# Reading the interface between a minibinder and flavodoxin

The target is a flavodoxin from Megasphaera, one of a family of small electron-transfer proteins. The site considered here is a cluster of loops and neighbouring helices, mixing aromatic side chains with exposed backbone.

Target sequence: MKETAIIYYSLANGNTYSIARRIQQQAGGRLIRIETVRPYTGSYDNIVAAGQEEVNRLYCPPLQPADIHWDDIGTVILGTPTWWYTMAPAMRTFLTEHDFHGKIVIPFVTNGGWPGHVMEDIASLIPGSLIRCPLTVTFDVAGKGTIEQSTPDLSEWLQQVRHIVAPESSEHPAAI

The starting binder, a helical design of 72 residues: DAIEEIAESLEDDPYMYALVKAAKRRGFESAEEVLDLLRFYREYNGKGFEAKRLFGDPRAFVEYYLEWLRRQ

This is the structural model for those sequences.
Amino acid sequence: MKETAIIYYSLANGNTYSIARRIQQQAGGRLIRIETVRPYTGSYDNIVAAGQEEVNRLYCPPLQPADIHWDDIGTVILGTPTWWYTMAPAMRTFLTEHDFHGKIVIPFVTNGGWPGHVMEDIASLIPGSLIRCPLTVTFDVAGKGTIEQSTPDLSEWLQQVRHIVAPESSEHPAAI
Amino acid sequence: DAIEEIAESLEDDPYMYALVKAAKRRGFESAEEVLDLLRFYREYNGKGFEAKRLFGDPRAFVEYYLEWLRRQ
């Protein structure tokens, strides 16, 4: 039986990380954070400028090695924030460096205002995958980590994900 | 500092984070003023104009917003 992995990028412990943690806690899967070899440094203003430049030229930064065991994974829950209306550059690298043919892919995307075209861009980079249950999460601009809206409803989405990840074991996990 | 707390909530959205910082540097003094700017930004994007594309520098969007306010 193939494994489920939650593979995500988040700047620090941001909103994308918080959703990835909730998915692991409530639906399961091995949590894997992807990181660039050279993390963004300097002031946040510098990070914004670097992010814009990289996105505009479709740059794929090198990723730190991770113990993913890609061939053992049948279901991938993919998480990215929305940078400049598309995925974070680290996620672009991951999608272009791995073969997603035959895998189930469950994308989730975070944003603070407008998700742009991230879902379309993800789909374009993973030909031959089975994309299921996409989720968009918009965070409240006034509250730290507070979800303003999700499409679809996050609780209902998590139930659907649980059925994909562990249909025989759906009774097992939901911790108290 | 209420404005800085808003910025910290936007770490995974670099443009919106920079928009808050630009507003603070421009002289916005209250969280309410900054939230009004962010709501305007979200509405602008919602109409399909894509603020990040047209105003790649967040400072330019703050100036656009202030000019819009003067006309109300």

Every structure and outcome here is a computed view of the interface, not a laboratory measurement. Each trial mutates the running best, initially the starting design, and is compared with it.

## The binder's first loop and its flanking helices

Problem 1. In the binder's first helix, Ser9 hydrogen-bonds to the backbone of target Val141 and touches Lys144. In its second, Tyr17 rests against target Tyr44. Is Ser9→Phe + Tyr17→Phe likely to hurt the interaction?

Solution. Yes, it is predicted to hurt, and the pair is dropped. Phe17 still meets target Tyr44, while Phe9 lies against target Lys144 and Gly145 and bonds through its backbone to Asn15. Target Val141 loses both the serine's hydrogen bond and its contact with binder Leu10, which may explain the decline, though neither mutation is tested alone.

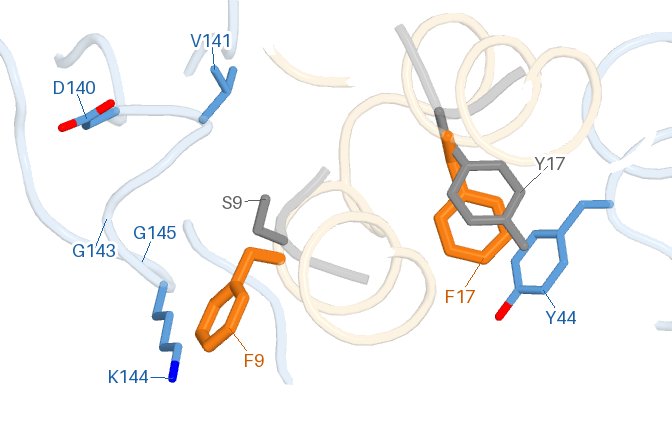
Ser9→Phe + Tyr17→Phe near target Tyr44, Val141 and Lys144, with old side chains gray, new ones orange and target residues blue. The close-ups each come from a single predicted structure, whose polar contacts are dashed; only those that persist from model to model count as bonds in the text.

Problem 2. Binder Leu10, in the first helix, touches target Val141. Binder Asp12, in the following loop, hydrogen-bonds to target Ser10 and Thr16 and to the backbone of Leu11, Asn15 and Thr16. How does Leu10→Tyr + Asp12→Leu alter recognition of the target?

Solution. Predicted recognition worsens greatly, and the binder can no longer be placed reliably. Losing the aspartate's hydrogen bonds is a plausible cause, but this pair cannot separate the two mutations.

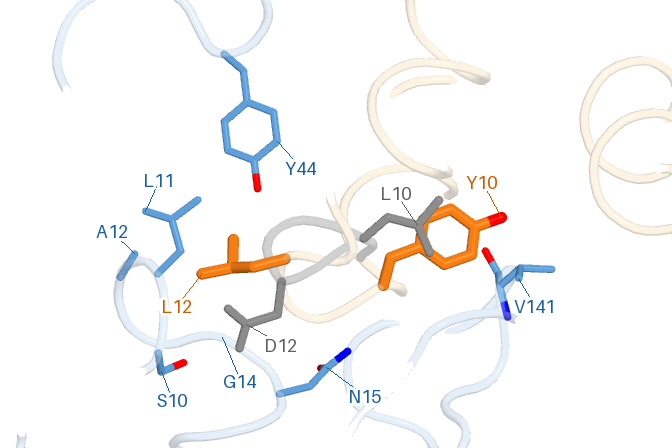
Leu10→Tyr + Asp12→Leu, laid onto the earlier pose near target Ser10, Asn15 and Val141.

Problem 3. Besides its hydrogen bonds, binder Asp12 has contacts with target Gly14 and Pro81. What effect does Asp12→Leu alone have on affinity?

Solution. Predicted affinity falls sharply, with no dependable pose, so this mutation suffices for a large loss. Leucine resembles aspartate in shape, but its side chain cannot hydrogen-bond, suggesting that filling the space is not enough.

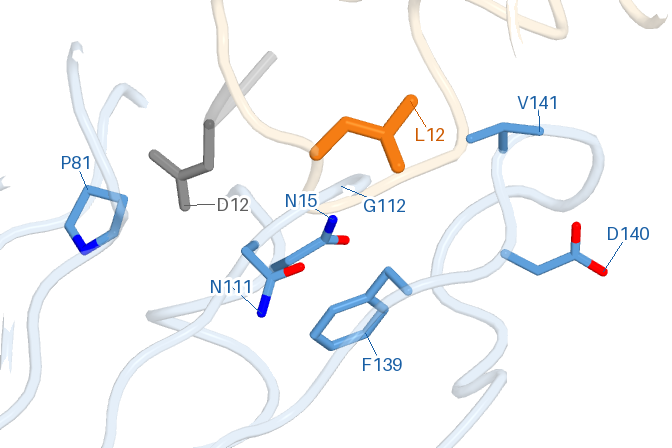
Asp12→Leu, laid onto the earlier pose near target Asn15, Pro81 and Asn111.

Problem 4. Binder Asp12 sits by target Asn15 and Thr16, where a helix begins. Does Asp12→Pro damage the interface?

Solution. Yes, binding is expected to suffer badly, and the binder's position becomes uncertain. Proline offers the target's backbone no side-chain acceptor and may also distort the binder's loop.

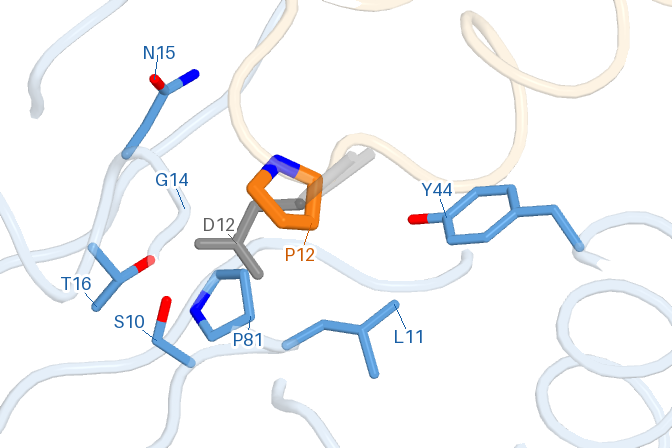
Asp12→Pro, laid onto the earlier pose near target Ser10, Asn15 and Thr16.

Problem 5. Consider again binder Tyr17, lying against target Tyr44. Is Tyr17→Glu likely to hurt the interaction?

Solution. Yes, the predicted harm is large, and no trustworthy arrangement emerges. A charged, flexible glutamate is probably a poor substitute for a broad ring against another aromatic residue.

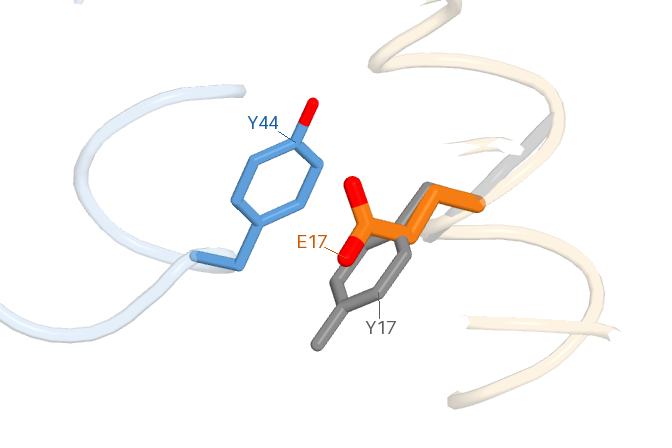
Tyr17→Glu, laid onto the earlier pose beside target Tyr44.

Problem 6. Take together binder Asp12, bonded around target Thr16, and binder Tyr17, against target Tyr44. How does Asp12→Pro + Tyr17→Trp alter recognition?

Solution. Modelled recognition is far worse, leaving no reliable contacts to inspect. Since the proline is already very damaging alone, we learn only that tryptophan does not rescue it.

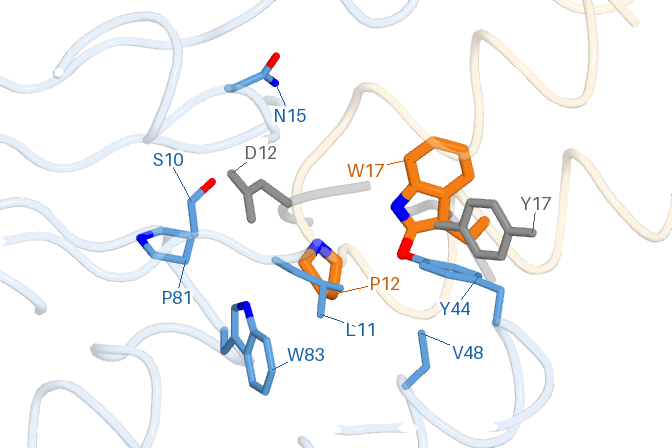
Asp12→Pro + Tyr17→Trp near target Asn15, Tyr44 and Val48.

Problem 7. Binder Asp12 presents a negative charge to target Ser10, Thr16 and the nearby backbone. What does Asp12→Lys do to affinity?

Solution. Computed affinity drops steeply, and the pose is unresolved. Polarity alone seems insufficient: backbone NH groups at the start of a helix favor a compact, negative acceptor, whereas lysine is a long, positive donor.

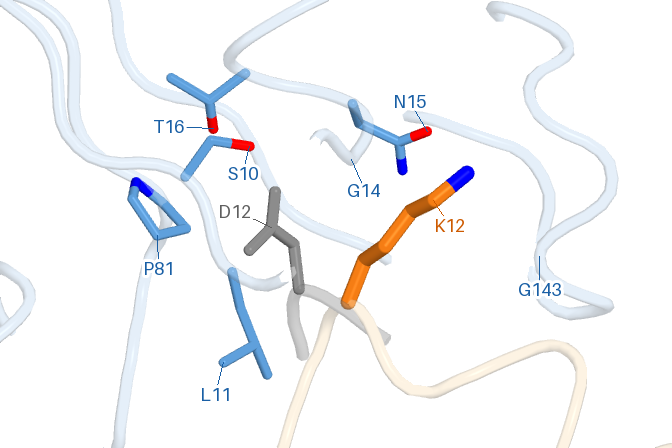
Asp12→Lys near target Ser10, Gly14, Asn15 and Thr16.

## Along the second and third helices

Problem 8. Met16, in the binder's second helix, covers target Gly112, while Leu35, in its third, meets target Val141 and Ala142. Does Met16→Gln + Leu35→Trp damage the interface?

Solution. Yes, predicted binding suffers heavily, with no convincing placement. Glutamine may weaken a nonpolar contact, or tryptophan may crowd the target's loop; either or both could be responsible.

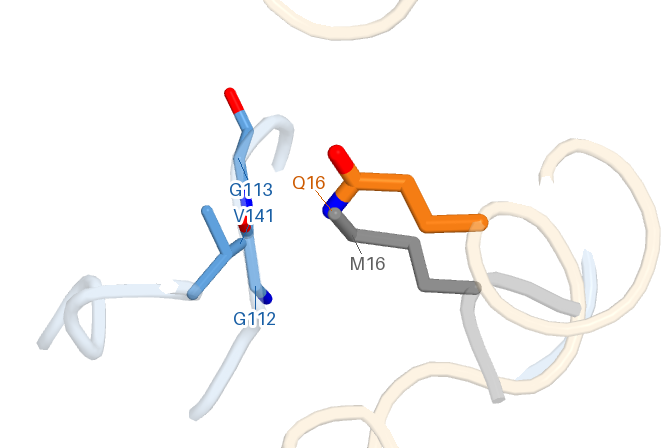
Met16→Gln near target Gly112, Gly113 and Val141.

Problem 9. Binder Asp12 bonds around target Asn15 and Thr16, whereas binder Lys21, in the second helix, has no lasting target partner. Is Asp12→Ile + Lys21→Arg likely to hurt the interaction?

Solution. Yes, it is predicted to hurt severely, and the complex is poorly defined. The arginine's effect is unknown, but isoleucine lacks the carboxylate, like the other replacements at position 12, and is the likelier cause.

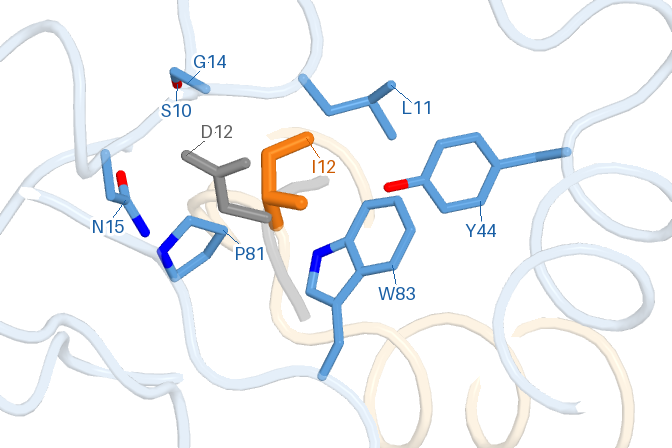
Asp12→Ile, laid onto the earlier pose near target Ser10, Asn15 and Pro81.

Problem 10. Ala18, in the binder's second helix, touches target Val48. Arg42, in its third, lies against target Gly113 and forms a salt bridge with Glu148. How does Ala18→Met + Arg42→His alter recognition?

Solution. Predicted recognition deteriorates greatly, and no clear pose remains. Histidine, shorter and mostly neutral, probably cannot keep the salt bridge, while methionine may be too bulky for alanine's place. Their shares cannot be separated.

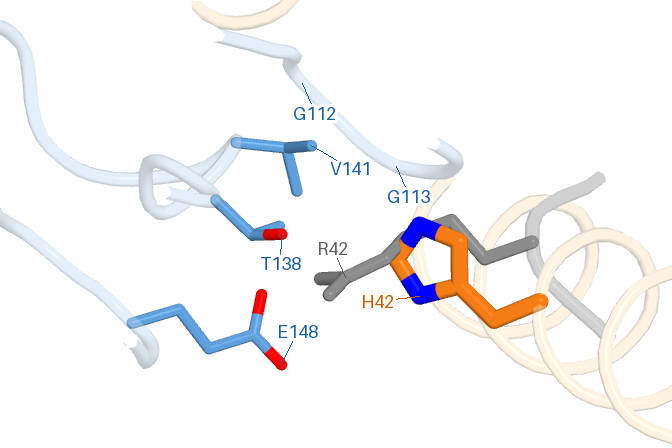
Arg42→His near target Gly113, Thr138 and Glu148.

Problem 11. Binder Glu11, in the first loop, bonds through its backbone to target Tyr44. Binder Lys52, just past the third helix, touches target Trp84 and Tyr85, its backbone bonding to the latter. How does Glu11→Arg + Lys52→Ile affect affinity?

Solution. There is no discernible effect on predicted affinity, so the starting design remains the running best. Arg11 keeps the backbone bond and also leans on target Tyr44. Ile52 keeps both aromatic neighbours but loses its hydrogen bond. Small gains and losses may cancel.

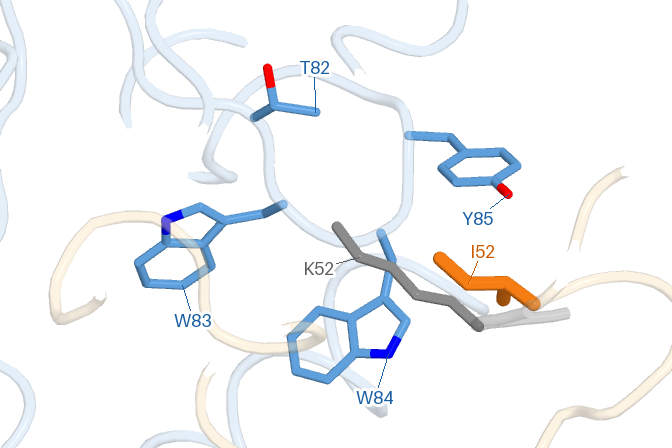
Lys52→Ile near target Trp83, Trp84 and Tyr85.

Problem 12. Pro14 opens the binder's second helix, against target Val48 and Trp83. Gly46, in its third, only grazes target Trp114. Does Pro14→Phe + Gly46→Glu damage the interface?

Solution. No, binding is predicted to benefit greatly, and both mutations enter the running best. Phe14 nestles among target Ile47, Val48, Trp83 and Trp84, and its backbone bonds to that of Thr82. Glu46 has no stable target contact here. Nearby, binder Asp12 exchanges its bonds to target Ser10 and Leu11 for one to Asn15. Better filling of a hydrophobic pocket by the ring is the likeliest explanation, although no variant isolates it.

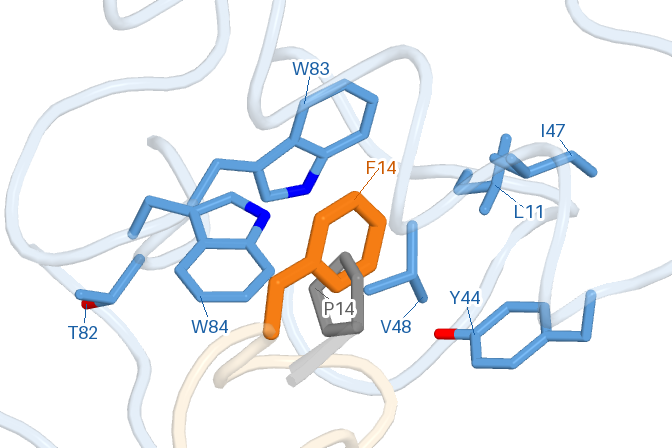
Pro14→Phe among target Ile47, Val48, Trp83 and Trp84.

## Around the target's Val141, Tyr85, Trp114 and Tyr44

Problem 13. Binder Leu10 now touches both Gly112 and Val141 of the target. Is Leu10→Gln likely to hurt the interaction?

Solution. Yes, the modelled interaction is weaker, and leucine stays. Gln10 gains a hydrogen bond to the backbone of target Val141, but binder Ser9 loses its own, and binder Glu8 loses a salt bridge to target Lys144. The new bond apparently does not repay these losses and the missing nonpolar packing.

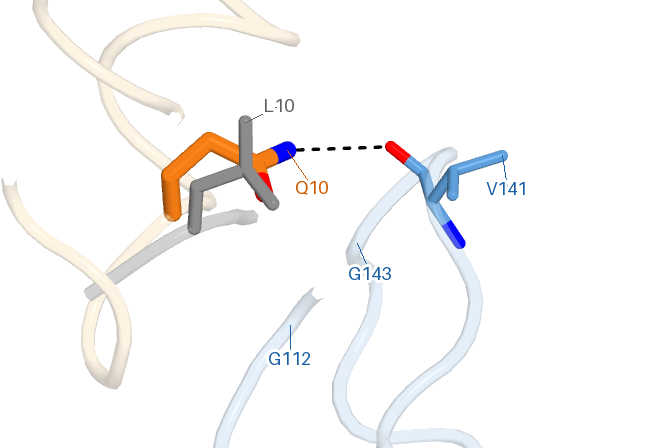
Leu10→Gln near target Gly112, Val141 and Gly143.

Problem 14. Ala51, at the end of the binder's third helix, now only brushes target Tyr85. How does Ala51→Glu alter recognition?

Solution. Predicted recognition improves, and the mutation is kept. Glu51 has no persistent target contact, so direct contacts do not explain the gain. The effect may be a local rearrangement: binder Leu54 now meets target Tyr85 and Trp114, and the backbone of binder Phe55 bonds to Tyr85. Meanwhile binder Tyr41 lets go of target Tyr85, and binder Glu50 of target Trp114.

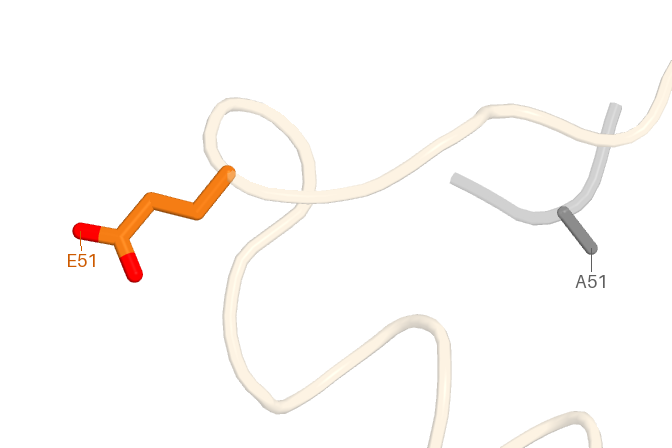
Ala51→Glu, with the old binder laid onto the new pose and no target residue close enough to draw.

Problem 15. Binder Glu11 now touches target Gly14 and hydrogen-bonds to Asn15. Binder Asn45, in the third helix, rests on target Trp114. What effect does Glu11→Arg + Asn45→Ala have on affinity?

Solution. Predicted affinity increases, and both mutations join the running best. Arg11 lies against target Tyr44 and bonds to it through its backbone, while Ala45 still meets target Trp114. Binder Asp12 trades its bond to the side chain of target Asn15 for bonds to the backbone of Asn15 and Thr16, suggesting a better-seated loop. Arg11 brings no net gain in trial 11, with a different partner and background, so neither mutation can take sole credit.

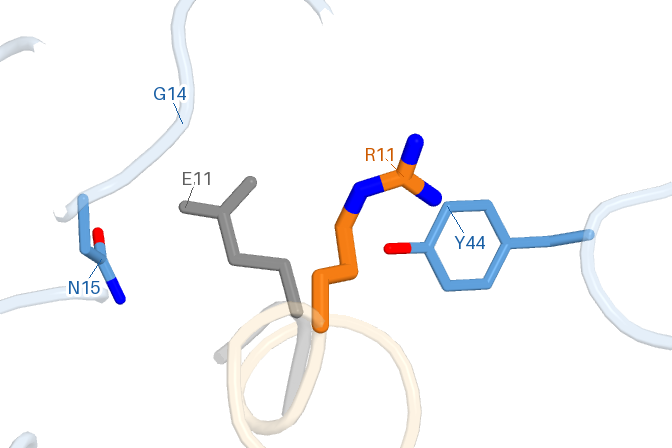
Glu11→Arg near target Gly14, Asn15 and Tyr44.

Problem 16. Tyr15, in the binder's second helix, spans target Trp84 and Tyr85. Phe49, in its third, meets target Trp114 and His117. Does Tyr15→Leu + Phe49→Met damage the interface?

Solution. Yes, binding is expected to suffer, and the pair is dropped. Leu15 reaches only target Trp84, Met49 has no consistent partner, and binder Asp12 loses its bond to the backbone of target Thr16. Rings probably cover this aromatic surface better, though the loss cannot be assigned to either position.

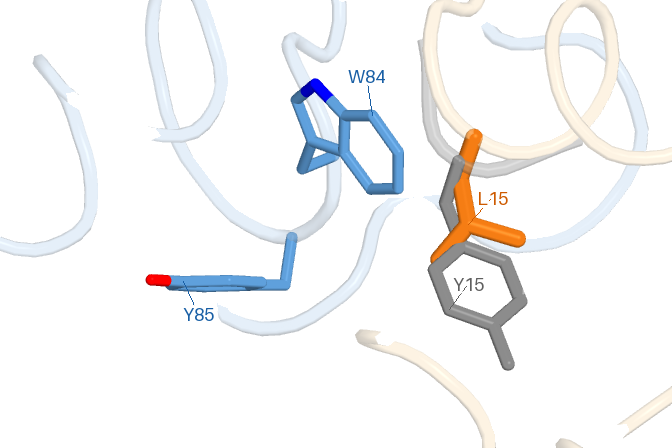
Tyr15→Leu beside target Trp84 and Tyr85.

Problem 17. Binder Tyr17 now lies across target Tyr44, Asp45 and Val48, and hydrogen-bonds to Asp45. Is Tyr17→Thr likely to hurt the interaction?

Solution. Yes, the predicted loss is large, no credible pose remains, and tyrosine stays. Threonine has a hydroxyl but lacks the ring's reach and surface. Together with the glutamate result, this suggests that aromatic packing matters here.

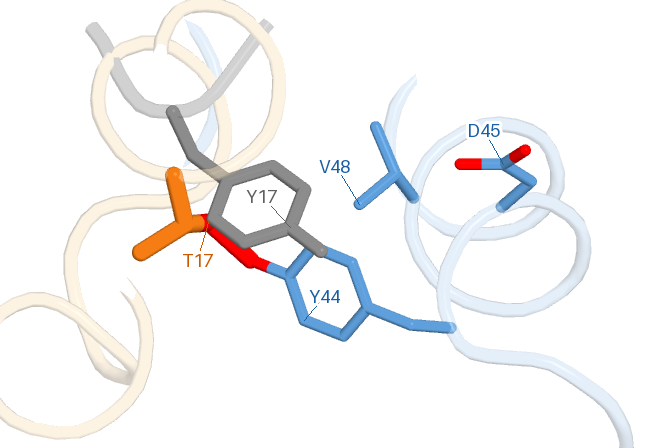
Tyr17→Thr near target Tyr44, Asp45 and Val48.

## The whole interface

The best design overall comes from trial 15 and carries Glu11→Arg + Pro14→Phe + Asn45→Ala + Gly46→Glu + Ala51→Glu. It is predicted to be far better than the start, with a confidently modelled interface.

Its sequence: DAIEEIAESLRDDFYMYALVKAAKRRGFESAEEVLDLLRFYREYAEKGFEEKRLFGDPRAFVEYYLEWLRRQ

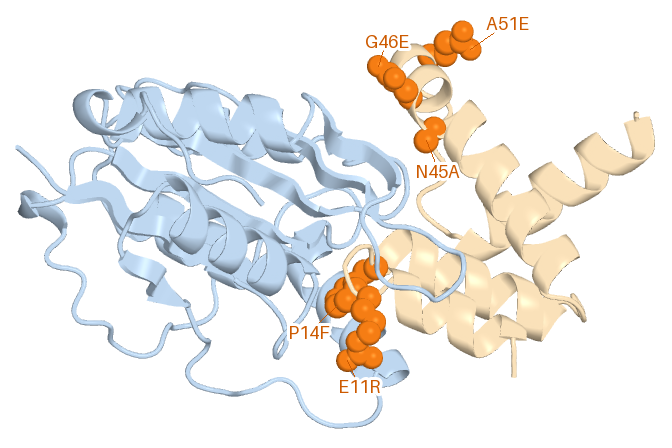
The final complex, with the target pale blue, the binder pale orange and side chains that differ from the start as orange spheres.

What, then, does this target want? The predictions favor aspartate at binder position 12, hydrogen-bonding where the target's helix begins at Asn15 and Thr16. Beside it they favor aromatic rings: binder Tyr17 across target Tyr44, Asp45 and Val48 and, on evidence from paired mutations, binder Phe14 in the pocket lined by target Ile47, Val48, Trp83 and Trp84.

Around this core they favor nonpolar binder Leu10 against target Val141, and glutamate at binder position 51, apparently for an indirect effect. Paired trials more tentatively support binder Tyr15 and Phe49 on the target's aromatic loops, binder Arg42 opposite target Glu148, and the binder's Arg11, Met16, Leu35 and Ala45.

The predictions argue against making binder position 12 hydrophobic, positive or proline, exchanging the ring at 17 for a small or acidic side chain, and giving up the packing at 10 for a polar contact.